# Side-chain swaps in a minibinder against molybdopterin synthase catalytic subunit 1

An exposed β-strand poses a particular chemical problem for a binder. Its backbone offers hydrogen bonds to almost any strand that lines up beside it, so recognition must also draw on the surrounding side chains. On molybdopterin synthase catalytic subunit 1, these include nonpolar groups, which favor burial, and charged groups, which are costly to remove from water without a partner.

Target sequence: MPPRSESTCALVALREAPLSVDEVLDAVRDPASGAVVVFIGVVRDHDHGVGVNALDYSAHPSALDRLQEVCASVGARTPGVRLAAVHRIGALTVGDLAVVVAASAPHRGEAFAAARDLIDTLKAEVPIWKHQGFADGSTEWVGLP

The starting minibinder, 75 residues long: SEYEVFLAPFDDDLAGLMAGLDEDGDVYYVEPFEDERGERYARLRRVRDPATRELARRALAREPELFLELRRALQ

The predicted pose of the binder on its target:
């Protein structure tokens, strides 16, 4: 009976500042929920022989609206959960958090299903692009999800 | 047992860590799983090691700097 998606999607944001897992966990805190799940995505060195020095996320101007729509859709598929998703935009280095997603729900199964659905759908549908810079000064564009 | 298997196929590349507390206070995380036929799935796995379990509880209880340490301990 929630009339709007805001109670289900407690926090949806694109941030140019470092992400806070604590902020996201606070957003999904719900006394009625016994389970909580978090997904964190971290920038890491993943190329052979050359370390990743920098990663830059850019977002289409519609990206925040699309992330809000994705969160609402997941919420509609998983009634009774509270959701949050934040994505980092701009320049990042190894060890920085790129994305944090959380879900709270009465039970473990619901929380994990919703969190997985949200991160998967975010990666598939929200227009955020990743551009990698490498230690030798070369660059590589990583394709859209 | 220390596992709960859900039937969805392992879909790919969950980068990072997905973990949580359940309604009984047990700590679980998502692990890729390959059965004896070579099919890949995802499963929820309970954290059995007491030190890793405590690390997860502290991370989820507002010590977020511990999530990187937790990820390393689980992987």

All structures and binding effects described here were computed, not measured. In the starting model, the binder's second strand paired with the target backbone at G34, V36, V38 and I40, while its helices and other strands covered neighboring surfaces. Each design was made from the best one so far, called the reference, and compared with it.

## L60F

The swap L60F, in the binder's first helix, was predicted to strengthen binding greatly. Leucine had touched only target V38, whereas phenylalanine kept that contact and also reached target L25 and V36. These residues form a nonpolar patch spanning a helix and a strand, and the broad aromatic ring probably covered it more completely. This design became the reference.

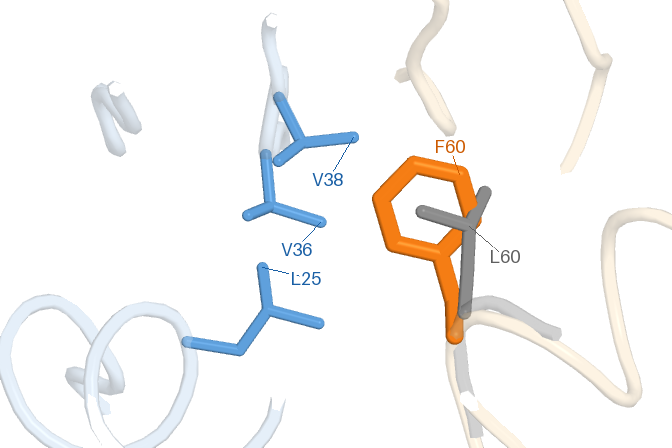
Binder swap L60F, with the old side chain in gray, the new one in orange, and target L25, V36 and V38 in blue. The close-ups each come from a single predicted structure, whose polar contacts are dashed; the text counts only contacts that most of the models share.

## G16V and A19V

Together, G16V and A19V in the binder's second strand were predicted to be advantageous. G16 had only grazed target F39 and I40, while V16 rested against F39. Binder position 19 kept its backbone hydrogen bond to target V38, and binder D13 gained contacts with target L55 and Q132, including a hydrogen bond to the latter.

Valine favors an extended backbone, so the swaps may have steadied the pairing strand as well as adding nonpolar surface. Neither was tested alone, and both were carried forward.

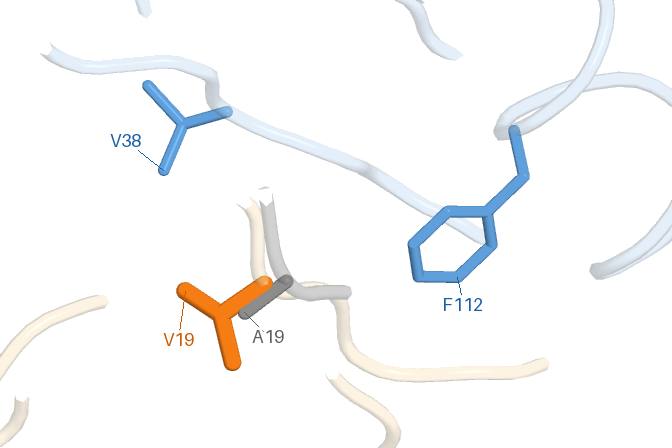
Binder swap A19V, shown with target V38 and F112.

## A8R

The loop swap A8R left predicted binding essentially unchanged. Binder A8 had made only marginal contact with target D120. Arginine could in principle pair with that carboxylate, but R8 found no lasting partner on the target, perhaps because it remained in the solvent. The reference kept A8.

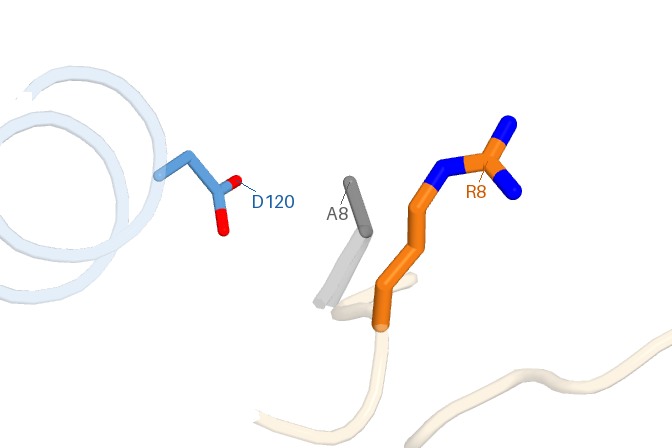
Binder swap A8R, shown with target D120.

## D11A and F60I

Combining D11A in a binder loop with F60I in the first helix was predicted to be severely damaging. D11 had formed salt bridges with target K123 and K130, whereas alanine merely brushed K123. At binder position 60, isoleucine held on to target L25 but lost V36 and V38. A new contact between binder D13 and target K130 evidently did not compensate.

The design gave up charge pairing and nonpolar coverage at once, so the cost could not be divided between them. Both swaps were discarded.

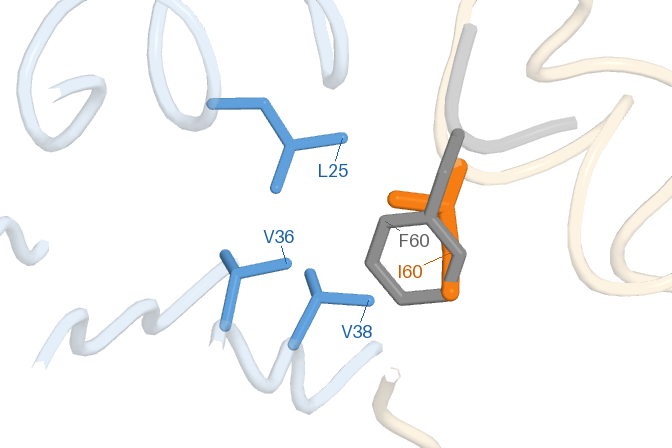
Binder swap F60I, shown with target L25, V36 and V38.

## M18L

M18L, in the binder's pairing strand, was predicted to be tolerated, with no clear gain. Methionine lay against target V37, F39, F112, A115, R116 and I119. The shorter, branched leucine lost A115 and R116 but kept the rest, which suggested that it still covered the important part of this largely hydrophobic surface. M18 stayed in the reference.

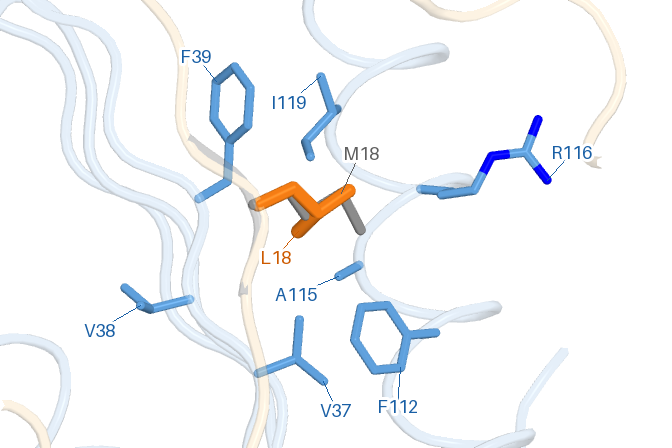
Binder swap M18L among target V37, F39, F112, A115, R116 and I119.

## V30E

The design carrying V30E, in the binder's third strand, was superior by the score. Valine had leaned on target F112, and glutamate preserved that contact while adding a salt bridge to target R116. Its methylene groups can lie against a ring while its carboxylate reaches a nearby cation, a likely reason that it suited this mixed surface.

Contacts from binder L14 to target G41 and from binder M18 to target I119 disappeared without cancelling the benefit. V30E joined the reference.

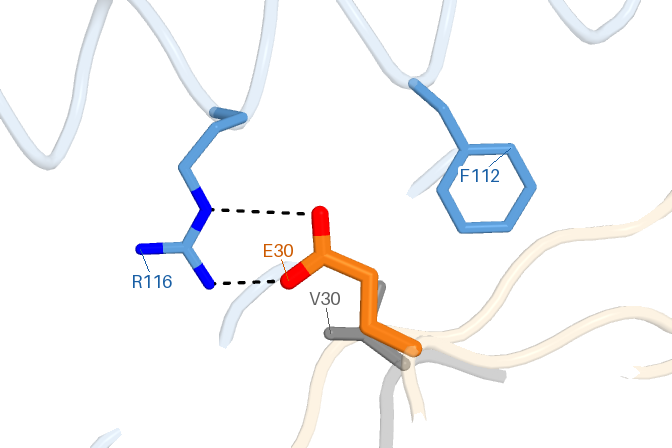
Binder swap V30E, shown with target F112 and R116.

## F6K and D12P

F6K in the binder's first strand and D12P in the following loop were together predicted to strengthen binding. F6 had no persistent contact with the target, and K6 came only lightly against target D120. P12 retained the backbone hydrogen bond that aspartate had made to target R44 and added packing against target H46.

Proline may have helped by restricting the loop's shape, and lysine by placing a positive charge near an acid, but their effects were not separated. The gain came despite binder R71 now lying near the like-charged target R44, and despite lost packing from binder D11 and L14 to target K130 and V42, respectively. Both swaps were kept.

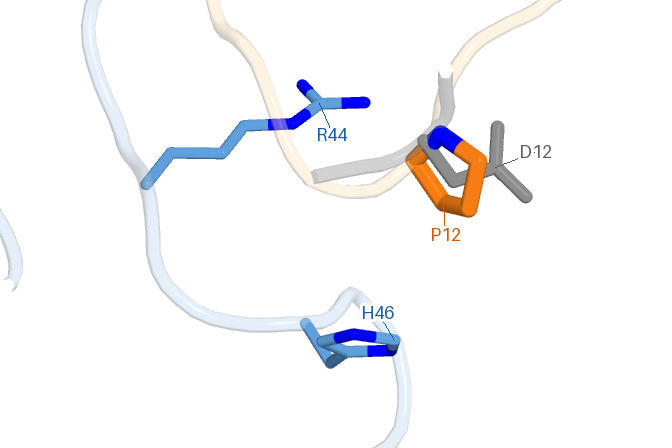
Binder swap D12P, shown with target R44 and H46.

## D22Y and Y28D

The pair D22Y and Y28D, in the binder's second and third strands, was predicted to be neutral. Binder Y22 gave up aspartate's salt bridge to target R108 but lay against target A35, R108 and F112. Binder D28 still touched F112, although it lost tyrosine's hydrogen bond and packing with R108.

Nearby, binder D24 took up a salt bridge to target R108, while binder R46 came close to that same positive charge. Binder E23 lost its contacts with target H107 and its hydrogen bond to the R108 backbone. Gains and losses appeared to balance, and neither swap was adopted.

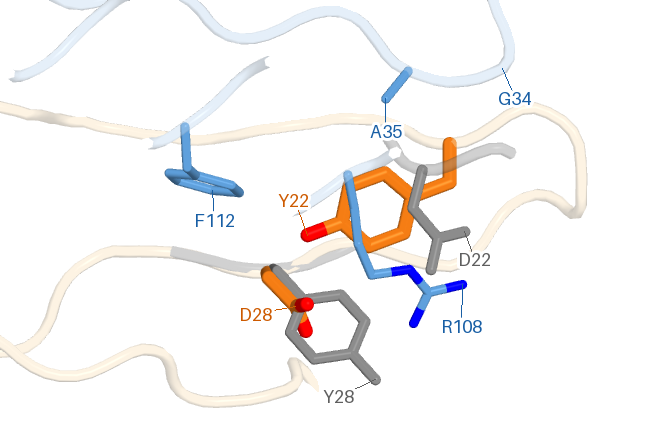
Binder swaps D22Y and Y28D, shown with target G34, A35, R108 and F112.

## M18L alongside K6, P12 and E30

Made in the updated reference, M18L again had little effect on predicted binding. Leucine maintained the strand's contacts with target V37, F39 and F112 and lost those with A115 and R116. Agreement across both backgrounds supported the inference that methionine's extra reach offered little net benefit. The reference was unchanged.

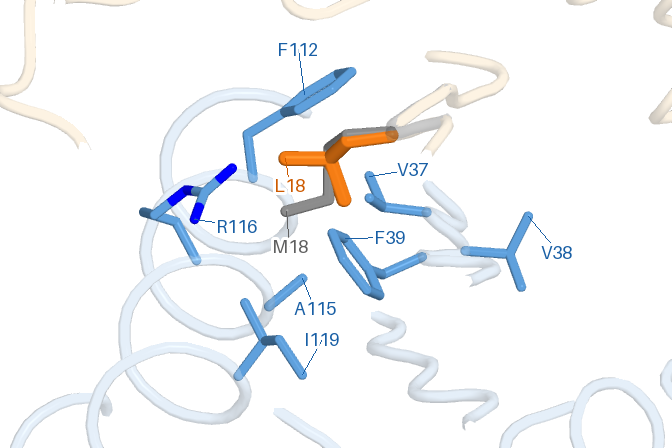
Binder swap M18L, with target V37, F39, F112, A115 and R116 around it.

## Y28I

Y28I, in the binder's third strand, was predicted to be tolerated. Like tyrosine, isoleucine sat against target R108 and F112, but it could not hydrogen-bond to R108, and binder R46 drew near that arginine. An exposed hydrogen bond competes with water, which may explain why its loss mattered so little. With no clear gain, the swap was set aside.

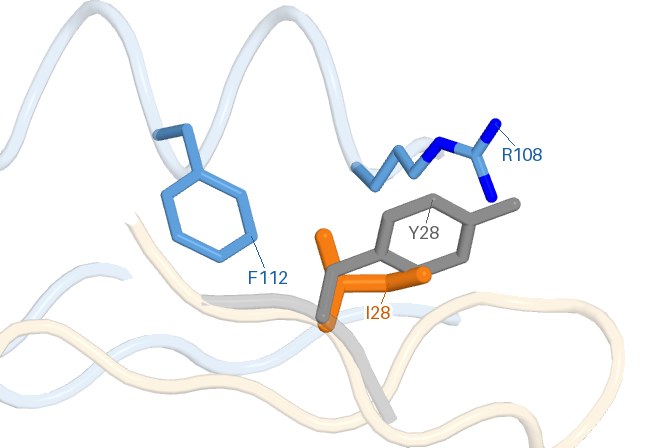
Binder swap Y28I, shown with target R108 and F112.

## L14I

The design with L14I, early in the binder's pairing strand, was about level with the reference by the score. Leucine had touched target V43 and A98, while isoleucine lay along target G41, V42 and V43. Moving the side chain's branch point seemed to exchange one small patch of packing for a comparable one. L14 was retained.

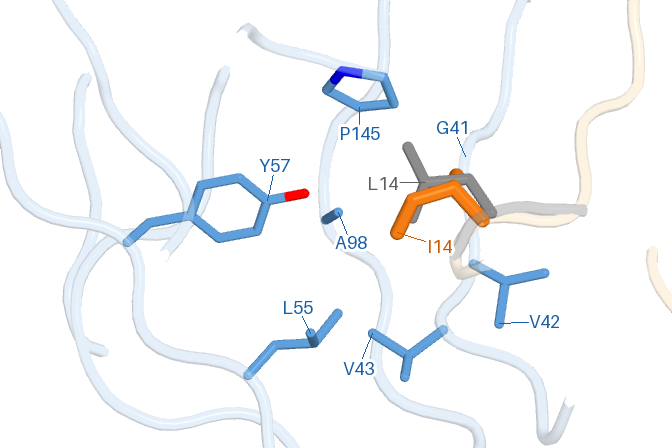
Binder swap L14I, shown with target G41, V42, V43 and A98.

## V16L and R71Y

V16L in the binder's pairing strand and R71Y in its second helix were jointly predicted to make little difference. Leucine met target F39 as valine had. Tyrosine removed a positive charge from beside target R44 but scarcely touched that residue.

Elsewhere, binder D11 gained a backbone hydrogen bond to target R44, binder L44 reached target R108, and binder L68 lost target V42. Relieving charge repulsion might have been expected to help, and the contacts did not make clear why no benefit emerged. Neither swap was kept.

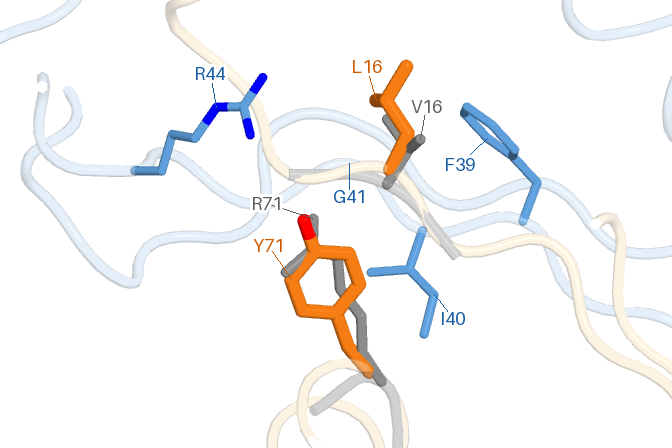
Binder swaps V16L and R71Y, shown with target F39, I40, G41 and R44.

## Y28F

Y28F was predicted neither to strengthen nor to weaken binding appreciably. Removing only the hydroxyl from this third-strand residue abolished its hydrogen bond to target R108, while the ring stayed against target R108 and F112. Binder R46 again approached R108. As with Y28I, the hydrogen bond appeared dispensable, though the reference kept its tyrosine.

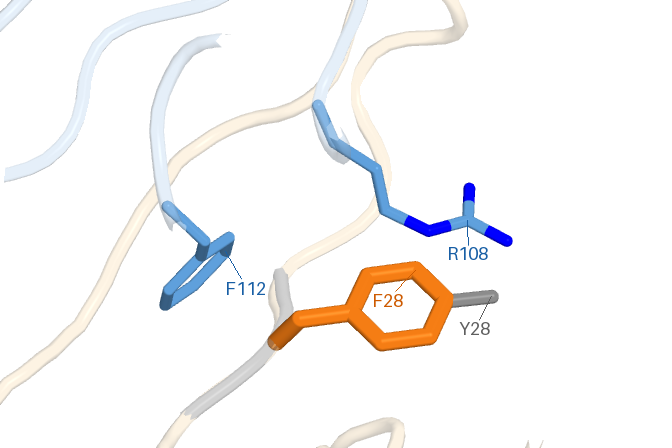
Binder swap Y28F beside target R108 and F112.

## L17M and E30D

L17M and E30D, in the binder's second and third strands, were together predicted to weaken binding. M17 preserved leucine's backbone hydrogen bond to target I40. D30 kept the salt bridge to target R116 but, being a methylene shorter than glutamate, no longer touched target F112.

Other changes looked favorable: binder E2 gained a salt bridge to target R108, and binder R71 was no longer close to target R44. Lost packing on F112 was therefore a plausible cause, although a cost from methionine could not be excluded. The reference kept L17 and E30.

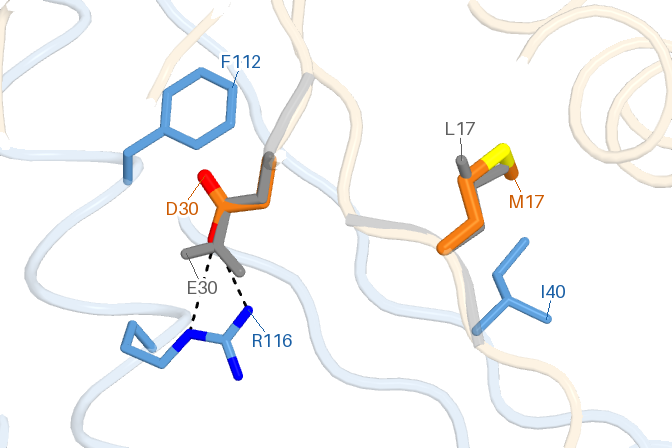
Binder swaps L17M and E30D, shown with target I40, F112 and R116.

## Y28H and L44N

The design combining Y28H and L44N, in the binder's third and fourth strands, was inferior by the score. Histidine reproduced tyrosine's hydrogen bond to target R108 and its packing on R108 and F112. Binder L44 had also rested on target F112, but the polar asparagine hardly reached it, and binder V5 lost contact with target R116.

Since position 28 had accepted other side chains, poorer nonpolar cover from N44 seemed the likelier cause, though it was not tested alone. Both swaps were dropped.

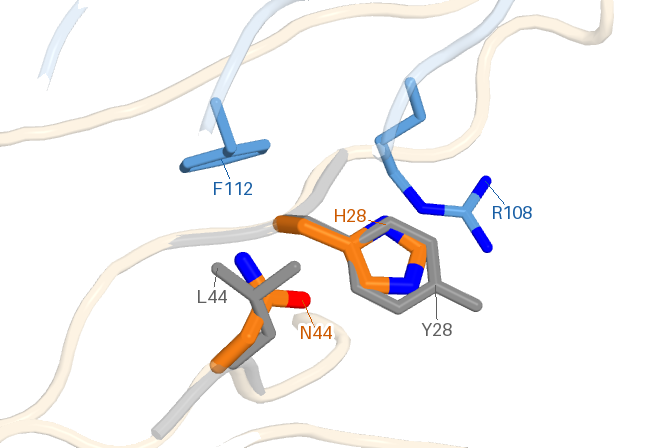
Binder swaps Y28H and L44N, shown with target R108 and F112.

## F10I and D13S

The binder loop swaps F10I and D13S were predicted to be tolerated, without improvement. Isoleucine lost phenylalanine's contact with target R44. Serine kept the backbone hydrogen bond to R44 and replaced aspartate's salt bridge to target K130 with a hydrogen bond. It also gave up hydrogen bonds to target H46 and Q132 and packing on target L55. The contacts did not explain why these losses cost so little. The reference remained as it was.

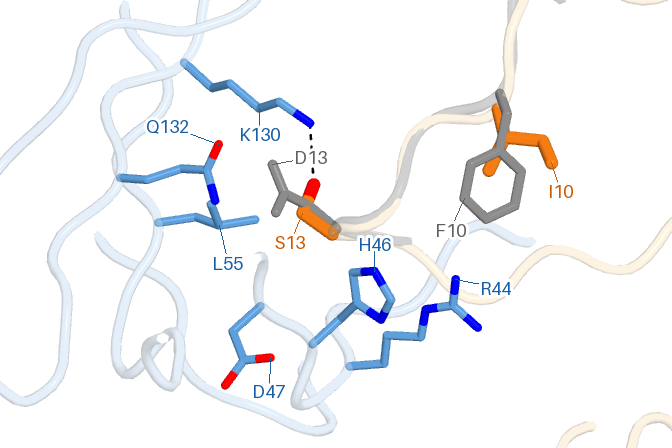
Binder swaps F10I and D13S, shown with target R44, H46, L55, K130 and Q132.

## The design with F6K, D12P, G16V, A19V, V30E and L60F

The best design overall carried these six swaps. It was predicted to bind much more strongly than the starting minibinder, and its interface was modelled with confidence.

Its sequence: SEYEVKLAPFDPDLAVLMVGLDEDGDVYYEEPFEDERGERYARLRRVRDPATRELARRAFAREPELFLELRRALQ

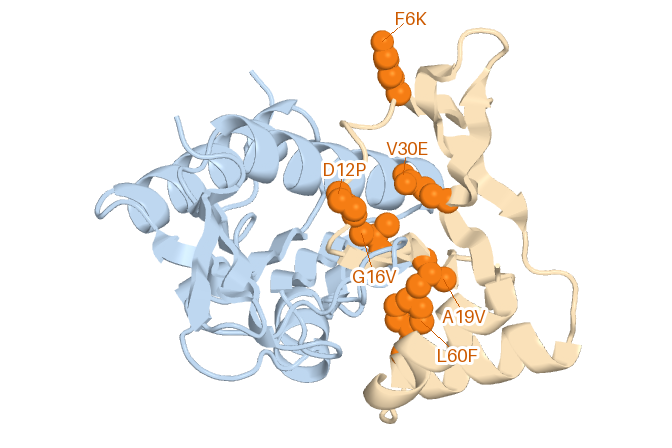
The whole final complex, with the target in pale blue, the binder in pale orange, and side chains that differ from the start as orange spheres.

## What this target wants from a binder

The predictions favored a binder strand paired along the target backbone, with binder positions 13, 15, 17, 19, 21 and 23 bonded to target R44, V42, I40, V38, V36 and G34. Valines at binder positions 16 and 19 helped as a pair, as did proline at 12 with lysine at 6.

Around that strand, the models favored nonpolar cover. The clearest preference was for phenylalanine at binder position 60, spanning target L25, V36 and V38. Methionine and leucine served about equally at position 18, against target V37, F39 and F112. At position 30, glutamate was favored, probably because it both touched target F112 and paired with target R116. Position 28 was more permissive, accepting tyrosine, phenylalanine or isoleucine.

The combinations to avoid were D11A with F60I, L17M with E30D, and Y28H with L44N. Each reduced packing on a hydrophobic part of the target, and the first also removed salt bridges to its lysines. Although none of these swaps was isolated, the predictions favored keeping an acid at binder position 11, a leucine-like side chain at 44, and the full reach of E30 and F60.